A protein surface that mixes aromatic rings with charged side chains poses a double problem for a binder, which must cover the rings closely without leaving buried polar groups unpaired. The surface considered here belongs to a transcriptional regulator from Halorussus, possibly a single domain of it, and the binder is an antibody Fv.

Target sequence: MVNLDPHPSNRDEQPSEEDFASAVEYLDTATTTVAERVGCGYDSAYYYLNKLEEDGVVRSEKIGNSLVWHAD

Starting heavy and light variable domains: VH: QVQLVQSGAEVKKPGASVKVSCKASGYGVTKLNIHWVRQAPGQGLEWMGTIDLKHGVSNYAQKFQGRVSMTRDTSTSTVYMELSSLRYEDTAVYYCARSAGPPFDAYGGYPEPGLDYWGQGTLVTVSS VL: QSVLTQPASVSGSPGQSITISCTGTSSDVGDSNYVSWYQQHPGKAPKLMIYEVSKRPSGVSSRFSGSKSGNTASLTISGLQAEDEADYYCFSNYGFGVSVFGGGTKLTVL

Modelled complex:
Amino acid sequence: MVNLDPHPSNRDEQPSEEDFASAVEYLDTATTTVAERVGCGYDSAYYYLNKLEEDGVVRSEKIGNSLVWHAD
Amino acid sequence: QVQLVQSGAEVKKPGASVKVSCKASGYGVTKLNIHWVRQAPGQGLEWMGTIDLKHGVSNYAQKFQGRVSMTRDTSTSTVYMELSSLRYEDTAVYYCARSAGPPFDAYGGYPEPGLDYWGQGTLVTVSS
Amino acid sequence: QSVLTQPASVSGSPGQSITISCTGTSSDVGDSNYVSWYQQHPGKAPKLMIYEVSKRPSGVSSRFSGSKSGNTASLTISGLQAEDEADYYCFSNYGFGVSVFGGGTKLTVL
């Protein structure tokens, strides 16, 4: 189940892959914004977004020197 | 087994540029950022920025904006850090580093594990 | 440029406990759970000792512990040993693609 809480960092648990997917579905956005919304480090957000992209759940678009993530 | 292997020592004159390479191998390398960190003789560690292998997205410390360029070559799993307009104070050991990635954290979710793996360092000496 | 502030040096005797502080802002320490600590012996690359404020990587002695209160993270080393003599750095990766090291602390074991 995708977490619809706008600020999941208030949870008692570590972030899950569903939290990253939910953040992207809520707002097409940069890696830094996903990290902030999920409440994790930049390297972790990049890792999971890349993993979700390999699984076909999200896709990335490079705009200049930024990645924007989109829900698939 | 994660490994980061850097290019050899360099001697440069002020005003020149240097390009240091870091070849990454091991599990998860294409899903992680490579960090560049330097250390002048007798001084502390200084974070310079990151580059990722898959997309080539870079983030730089403000101090180095305009002088640093980080690039990658996906076919060789190698990242590069190029520092231009070298000054005497750029004499330092330059490290690349990355996190371990997440596979053995016992809890769900995925930690931010810090920089577990470091290259051997590349001494860059700026002298006339 | 923001810098995490550490004491320049600390010392202790074998068997004692010491604490190294790392003070920043709300954005790099207070509200961030991604503070890590590195040990560096002369001539060697740094070694990760603590991540996510208080977690130890596999292979790091339980004598090393981390904590955070307000804008200050702390590394505590109990049961000091001669090999603990090294430089120690805190590091913050606070979710905007930006990271920063503290100035470093030289630990002397007397």
């Amino acid at each position: 189940m995708v977490n619809l809480d706008p600020h999941p960092s208030n949870r008692d648990e570590q972030p899950s892959e569903e939290d990253f997917a939910s953040a992207v579905e809520y707002l097409d956005t940069a890696t830094t914004t996903v990290a902030e919304r999920v409440g994790c480090g930049y390297d972790s957000a990049y890792y999971y977004l890349n993993k979700l992209e390999e699984d076909g759940v999200v896709r990335s678009e490079k705009i200049g020197n930024s990645l924007v993530w989109h829900a698939d | 087994q994660v490994q980061l292997v850097q290019s050899g020592a360099e001697v440069k004159k002020p005003g020149a540029s240097v390009k240091v390479s870091c070849k990454a191998s091991g599990y998860g390398v294409t899903k992680l950022n490579i960090h560049w960190v330097r250390q002048a003789p007798g001084q502390g560690l200084e974070w310079m920025g990151t580059i990722d292998l898959k997309h080539g997205v870079s983030n730089y410390a403000q101090k180095f904006q305009g002088r640093v360029s980080m690039t990658r070559d996906t076919s060789t799993s190698t990242v590069y850090m190029e520092l231009s307009s070298l000054r005497y104070e750029d004499t330092a050991v330059y490290y690349c580093a990355r996190s371990a990635g997440p596979p053995f954290d016992a809890y769900g979710g995925y930690p931010e594990p810090g920089l577990d793996y470091w290259g051997q360092g590349t001494l860059v000496t700026v002298s006339s | 440029q923001s810098v995490l502030t550490q004491p320049a040096s600390v010392s202790g005797s074998p068997g004692q406990s010491i604490t190294i502080s790392c003070t920043g802002t709300s954005s790099d320490v207070g509200d961030s759970n991604y503070v890590s600590w590195y040990q560096q012996h002369p001539g060697k690359a740094p070694k990760l000792m603590i991540y996510e404020v208080s977690k130890r990587p596999s292979g790091v002695s339980s004598r090393f512990s981390g904590s955070k209160s307000g804008n200050t993270a702390s590394l505590t080393i109990s049961g000091l040993q001669a090999e603990d003599e090294a430089d120690y750095y805190c590091f913050s990766n606070y979710g905007f693609g930006v990271s920063v090291f503290g100035g470093g602390t030289k630990l002397t074991v007397l």

The prefixes H: and L: mark the binder's heavy and light chains, and residues without a prefix belong to the target. Numbering runs sequentially along each chain and follows no antibody scheme. All structures and binding effects described here are computed, and none is measured. Each design is made from, and compared with, the best so far, called the working design. Initially this is the starting Fv, which the prediction cannot place reliably on the target.

## Design 1

The mutations are H:H35->S in CDR-H1, L:Y34->H in CDR-L1 and L:G95->E in CDR-L3, all at positions without known contacts. Incorporating them is predicted to reduce affinity. The placement remains uncertain, so the loss has no structural explanation, and the starting Fv is kept.

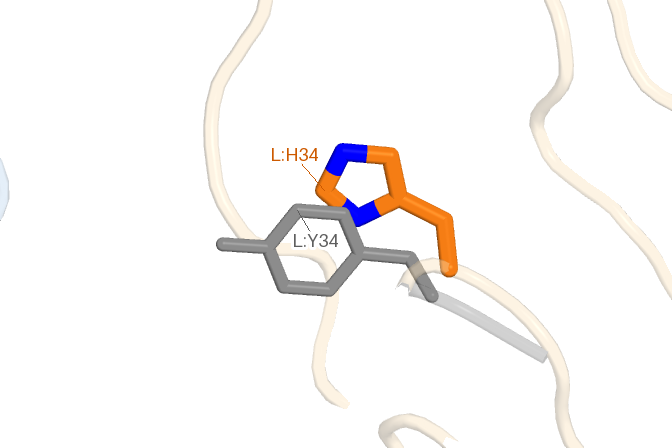
L:Y34->H, with the old binder laid onto the new pose and no target residue near enough to draw; in close-ups, old side chains are gray, new ones orange and target residues blue. Throughout, dashed lines are the polar contacts of just the one model drawn; some don't hold up in repeat predictions, and the text doesn't count them.

## Design 2

H:G109->F puts an aromatic ring on a CDR-H3 glycine with no established partner. The resulting binder is predicted to be about as tight as the working design. The added surface yields no dependable binding mode and is not retained.

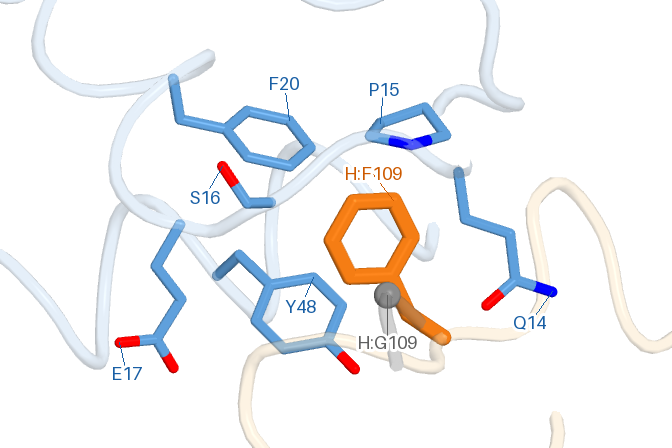
H:G109->F with target residues Q14, P15, S16, E17, F20 and Y48.

## Design 3

H:Y27->F removes a hydroxyl from CDR-H1, while H:G108->R in CDR-H3 and L:Y34->K add positive charge. None of the original residues has assignable contacts. The prediction is a regression from the working design. Cations might seem suited to an acidic target, but no reliable pairing emerges, and the set is discarded.

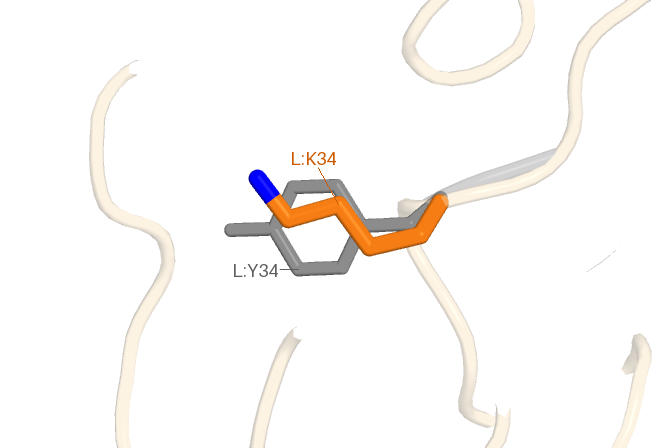
L:Y34->K, with the old binder laid onto the new pose and no target residue within drawing range.

## Design 4

H:S58->Q in CDR-H2 joins L:F96->W and L:G97->R in CDR-L3, enlarging three residues whose partners are unknown. Following these mutations, the binder is expected to hold the target about as tightly as before. Its position is still unresolved, and the working design stands.

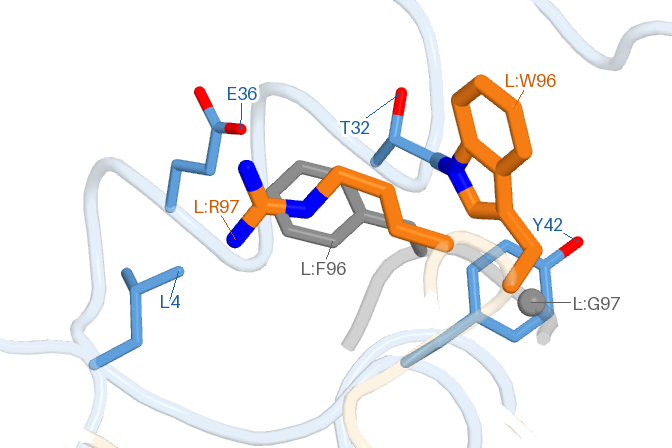
L:F96->W and L:G97->R with target residues L4, T32, E36 and Y42, the old binder laid onto the new pose.

## Design 5

H:S58->T keeps the hydroxyl and adds a methyl group, again where no contacts can be assigned. This mutation is predicted to lower affinity. Neither version docks convincingly, leaving the cause unclear, and serine stays.

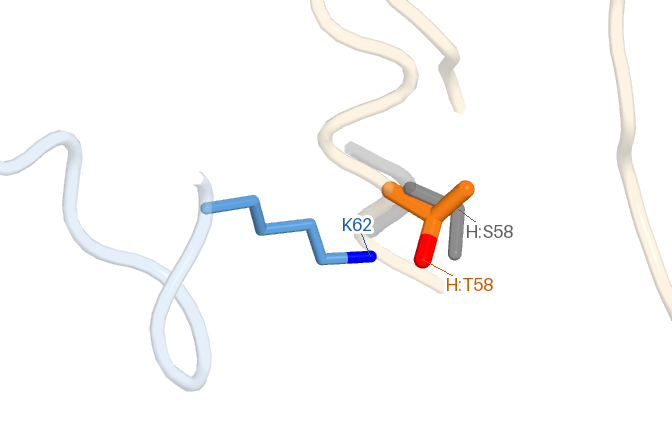
H:S58->T with target residue K62, the old binder laid onto the new pose.

## Design 6

Under evaluation are H:L32->K in CDR-H1, H:K54->Y in CDR-H2, L:Y34->Q and L:G95->A, none replacing a known contact. The resulting binder is modelled as looser than the working design and is set aside. No trustworthy complex explains why. Every replacement of L:Y34 so far accompanies a loss, though always alongside other mutations.

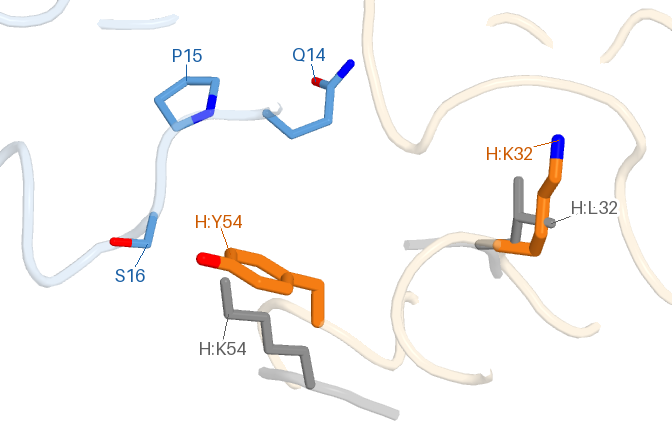
H:K54->Y and H:L32->K with target residues Q14, P15 and S16, the old binder laid onto the new pose.

## Design 7

H:K31->R and H:N33->I alter CDR-H1, and H:P103->D alters CDR-H3, at positions whose partners are so far undefined. The prediction is an improvement, and this becomes the working design.

A credible complex now appears. H:R31 lies against Y47 and N50 and forms a salt bridge with E54. H:I33 rests on D43, Y46 and Y47, with a backbone hydrogen bond to Y47, while H:D103 makes no lasting contact. A nonpolar side chain against the tyrosines, with an ion pair nearby, plausibly anchors the binder, although the three contributions cannot be separated here.

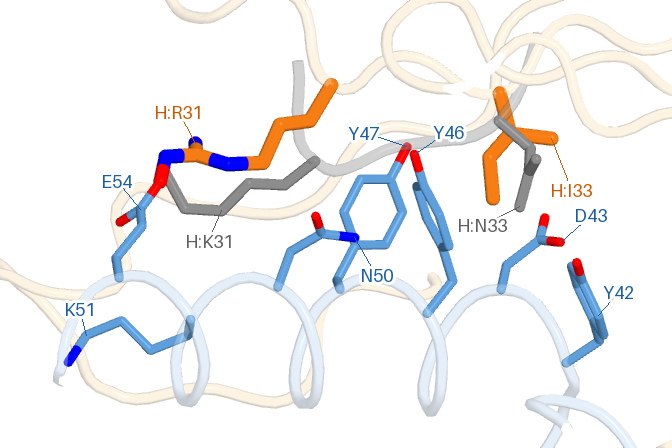
H:K31->R and H:N33->I with target residues D43, Y46, Y47, N50 and E54.

## Design 8

L:G95->W replaces a glycine that only grazes T32, A35, C40 and Y42. Following this mutation, the binder is predicted to bind much more tightly, and the tryptophan is carried forward.

L:W95 lies against the helical residues T32, A35 and E36. Nearby, L:N93 gains contact with D43 and a hydrogen bond to its backbone, while H:Y110 loses its packing on Q14 and H:P111 its packing on Y48. The gain may reflect both the new contact and a better seating of CDR-L3 once the flexible glycine is gone.

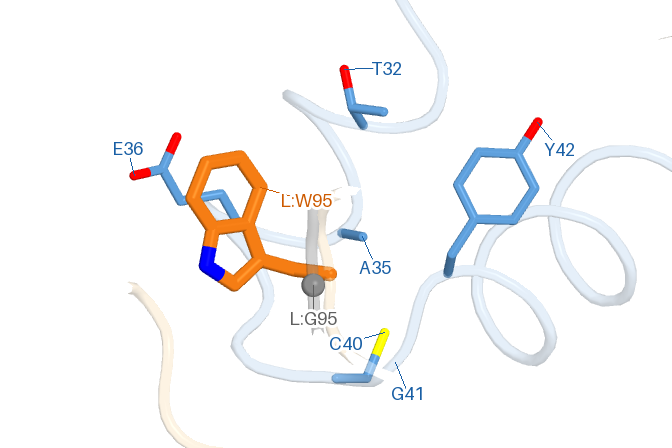
L:G95->W with target residues T32, A35, E36, C40, G41 and Y42.

## Design 9

H:R31->F replaces the arginine that touches Y47 and N50 and pairs with E54. It comes with H:S58->T, where the backbone hydrogen-bonds to N65, and L:W95->G, which removes the ring lying on T32, A35 and E36. Incorporating the three is predicted to reduce affinity, so they are dropped.

H:F31 contacts Y46, Y47, N50 and E54 but cannot form a salt bridge, and H:T58 adds a hydrogen bond to N65. L:G95 makes no stable contact, L:N93 loses its hold on Y42 and D43, and H:E112 gains a bond to the S44 backbone but approaches the like-charged D43. Undoing the gain of design 8 probably explains part of the loss, and the missing ion pair may add to it.

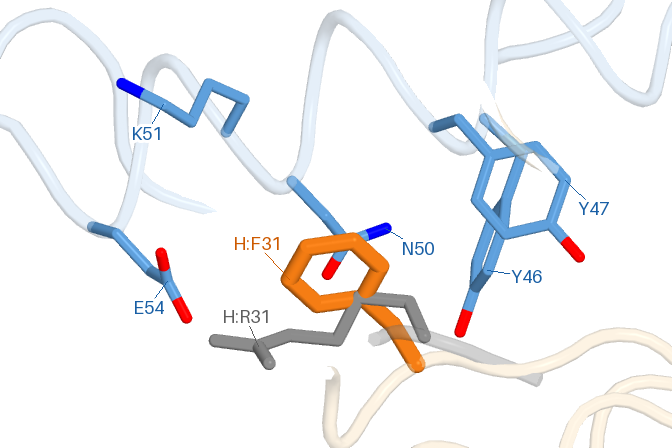
H:R31->F with target residues Y46, Y47, N50, K51 and E54.

## Design 10

H:V57->N and H:S58->T change residues that meet N65, through packing and a backbone hydrogen bond respectively. H:N59->I and H:G101->R change residues that lightly brush Y42 and Y47, in that order. The resulting binder is predicted to be far looser and is not kept. It no longer has a reliable placement. Lost nonpolar contact at H:57 or crowding at H:101 could be responsible, but neither is tested alone.

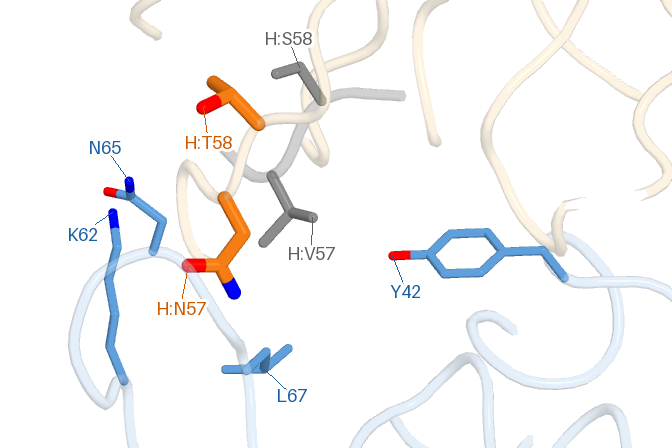
H:V57->N and H:S58->T with target residues Y42, K62, N65 and L67.

## Design 11

H:D52->E lengthens a CDR-H2 residue that both packs against and hydrogen-bonds to Y46. The accompanying H:L32->V, H:G56->F and L:F96->R replace residues with only marginal contacts: to Y47, to K62 and N65, and to T32, respectively. The prediction is a large regression, and the working design is unchanged.

H:E52 still touches Y46 but now hydrogen-bonds to Y42, which H:I33 also contacts. The other new residues remain marginal. The longer acid may shift the binder away from its earlier fit around Y46, although any of the four mutations could contribute.

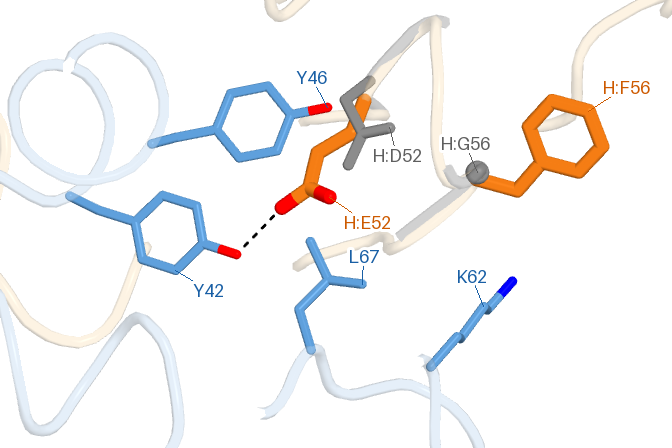
H:D52->E and H:G56->F with target residues Y42, Y46, K62 and L67.

## Design 12

H:D52->M exchanges the same partner of Y46 for a flexible, nonpolar side chain. Following this mutation alone, the binder is expected to bind far less tightly, and aspartate stays. The complex can no longer be modelled with confidence. Together with design 11, this suggests that the position needs both a carboxylate and a short reach.

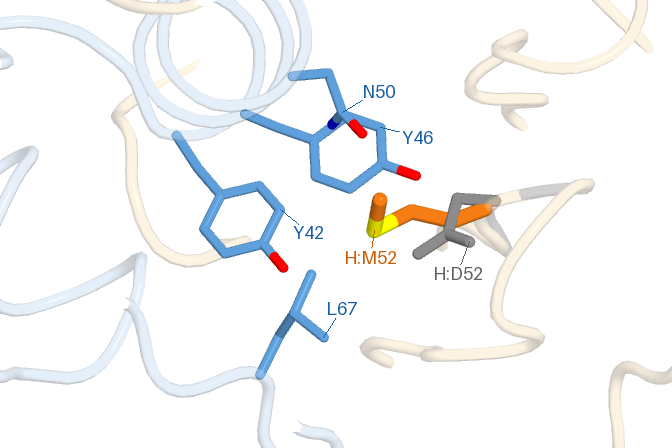
H:D52->M with target residues Y42, Y46, N50 and L67, the variant laid onto the earlier design's pose.

## Design 13

H:I33->Q places an amide where isoleucine covers D43, Y46 and Y47 and makes a backbone hydrogen bond to Y47. Incorporating it is predicted to reduce affinity sharply, so it is rejected.

H:Q33 touches Y42 and D43 but neither Y46 nor Y47, and H:S99 loses its hydrogen bond to D43. H:H55 gains a bond to S60 and H:V57 reaches L67, without making up the loss. A polar side chain seems poorly suited to these rings, consistent with the asparagine of the starting Fv.

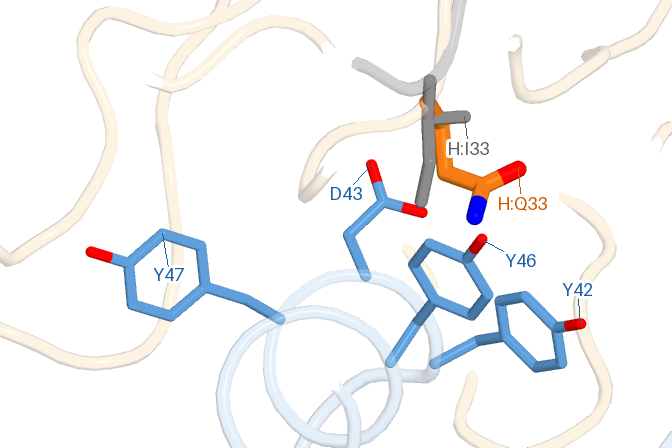
H:I33->Q with target residues Y42, D43, Y46 and Y47.

## Design 14

Three mutations fall in CDR-H3: H:G101->A, where glycine skims Y47; H:G108->N, where there is no persistent contact; and H:P111->K, where proline skims Q14 and Y48. The resulting binder is computed to be much looser and is discarded. Its placement becomes uncertain. Since so little direct contact is at stake, a change in loop shape is a plausible cause, as glycine and proline strongly influence backbone conformation.

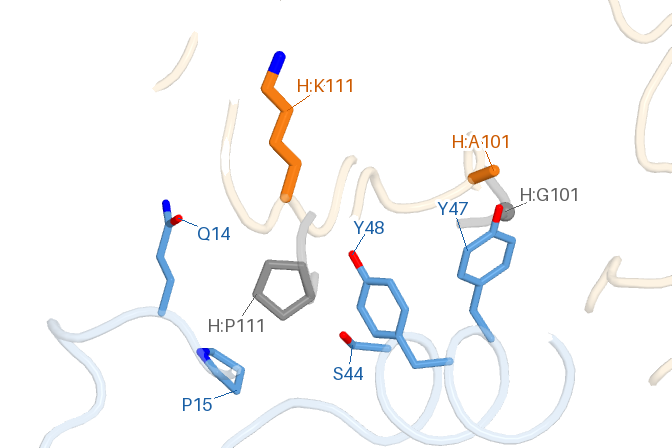
H:G101->A and H:P111->K with target residues Q14, P15, S44, Y47 and Y48.

## Design 15

H:I33->L preserves size and hydrophobicity but moves the branch point of the residue resting on D43, Y46 and Y47. The prediction is a regression, milder than with glutamine, and isoleucine is kept.

H:L33 contacts Y42, D43 and Y46 but misses Y47. H:D52 and H:H55 both lose hydrogen bonds to Y46, and H:H55 also stops packing on it, while H:V57 gains contact with K62. Shape evidently matters as well as hydrophobicity, and isoleucine may help hold CDR-H2 in register with Y46.

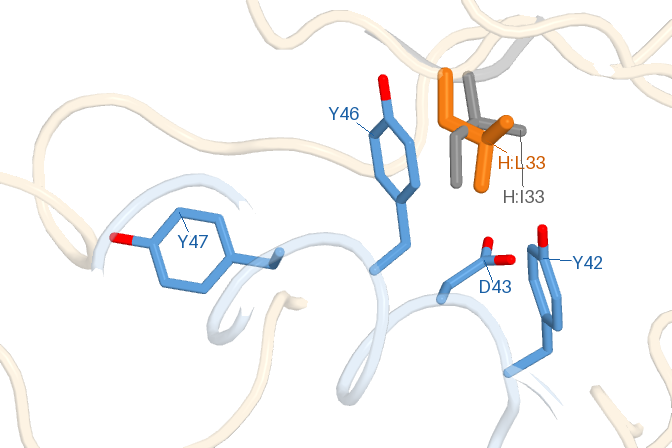
H:I33->L with target residues Y42, D43, Y46 and Y47.

## Design 16

L:W95->S exchanges the large ring on T32, A35 and E36 for a small polar group. Following this mutation, the binder is predicted to bind about as tightly as the working design, which keeps its tryptophan.

L:S95 still touches A35 and E36, though not T32. The ring therefore seems dispensable, and the gain in design 8 may come mainly from having a side chain that meets this helix or restrains the loop. Glutamate and alanine, tried only in combinations lacking a settled complex, say little on this point.

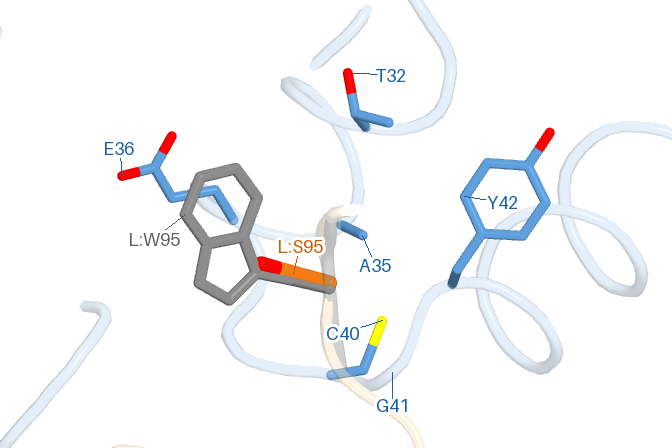
L:W95->S with target residues T32, A35, E36, C40, G41 and Y42.

## Design 17

H:G28->R in CDR-H1 and H:G108->Y replace glycines without stable contacts. They come with H:S58->T, at the backbone hydrogen bond to N65, and H:G101->E, at the glancing contact with Y47. Incorporating the four is predicted to raise affinity, and all are carried forward.

H:R28 forms a salt bridge with E54, and H:T58 adds a hydrogen bond to N65 while keeping the backbone one. H:E101 packs against Y47 and its neighbour H:P102 gains contact with Y48, whereas H:Y108 finds no steady partner. These contacts could each help, but none is isolated. Threonine at H:58 also appears in three predicted losses, once alone, so any benefit depends on context.

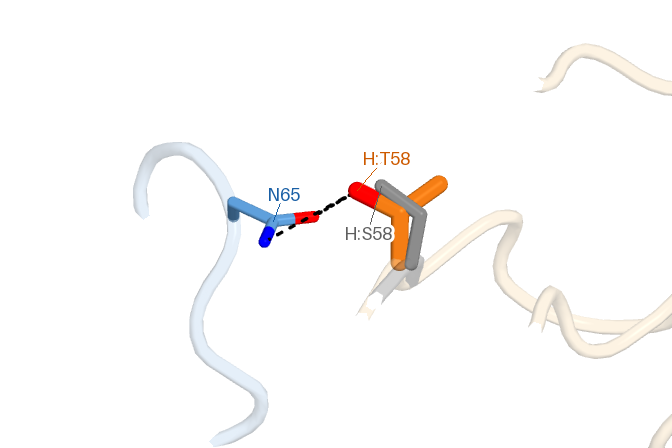
H:S58->T with target residue N65.

## What the predictions favor

Design 17 is the best overall, with predicted binding far stronger than that of the starting Fv and an interface modelled with moderate confidence. It carries H:G28->R, H:K31->R, H:N33->I, H:S58->T, H:G101->E, H:P103->D, H:G108->Y and L:G95->W.

Final sequences: VH: QVQLVQSGAEVKKPGASVKVSCKASGYRVTRLIIHWVRQAPGQGLEWMGTIDLKHGVTNYAQKFQGRVSMTRDTSTSTVYMELSSLRYEDTAVYYCARSAEPDFDAYYGYPEPGLDYWGQGTLVTVSS VL: QSVLTQPASVSGSPGQSITISCTGTSSDVGDSNYVSWYQQHPGKAPKLMIYEVSKRPSGVSSRFSGSKSGNTASLTISGLQAEDEADYYCFSNYWFGVSVFGGGTKLTVL

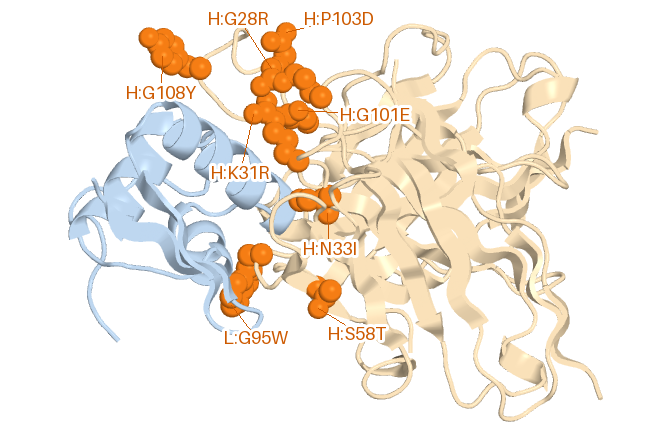
The whole final complex, with the target pale blue, the binder pale orange and side chains that differ from the start shown as orange spheres.

The predictions favor a close fit around the target helix bearing D43, Y46, Y47 and Y48. The clearest preferences are for a branched, nonpolar isoleucine at H:33 and a short aspartate at H:52 that hydrogen-bonds to Y46. Around them, H:H55 also bonds to Y46, H:H35 and H:S99 supply polar partners for D43, and H:P102, H:F104, H:Y110 and H:P113 cover Y47 and Y48 between them.

In the light chain, L:N93 and L:Y94 bond to the target backbone around Y42, and L:95 is best given a side chain that reaches A35 and E36, with serine serving about as well as tryptophan. At the edges, the best model pairs H:R28 and H:R31 with E54, H:K54 with E53, and H:T58 with N65, though their individual worth is unestablished.

The predictions argue against glutamine or even leucine at H:33, a longer or nonpolar residue at H:52, and glycine at L:95. With less certainty, they also discourage replacing L:Y34, H:R31, H:V57 or H:P111, and adding bulk or positive charge where no complementary target group lies within reach.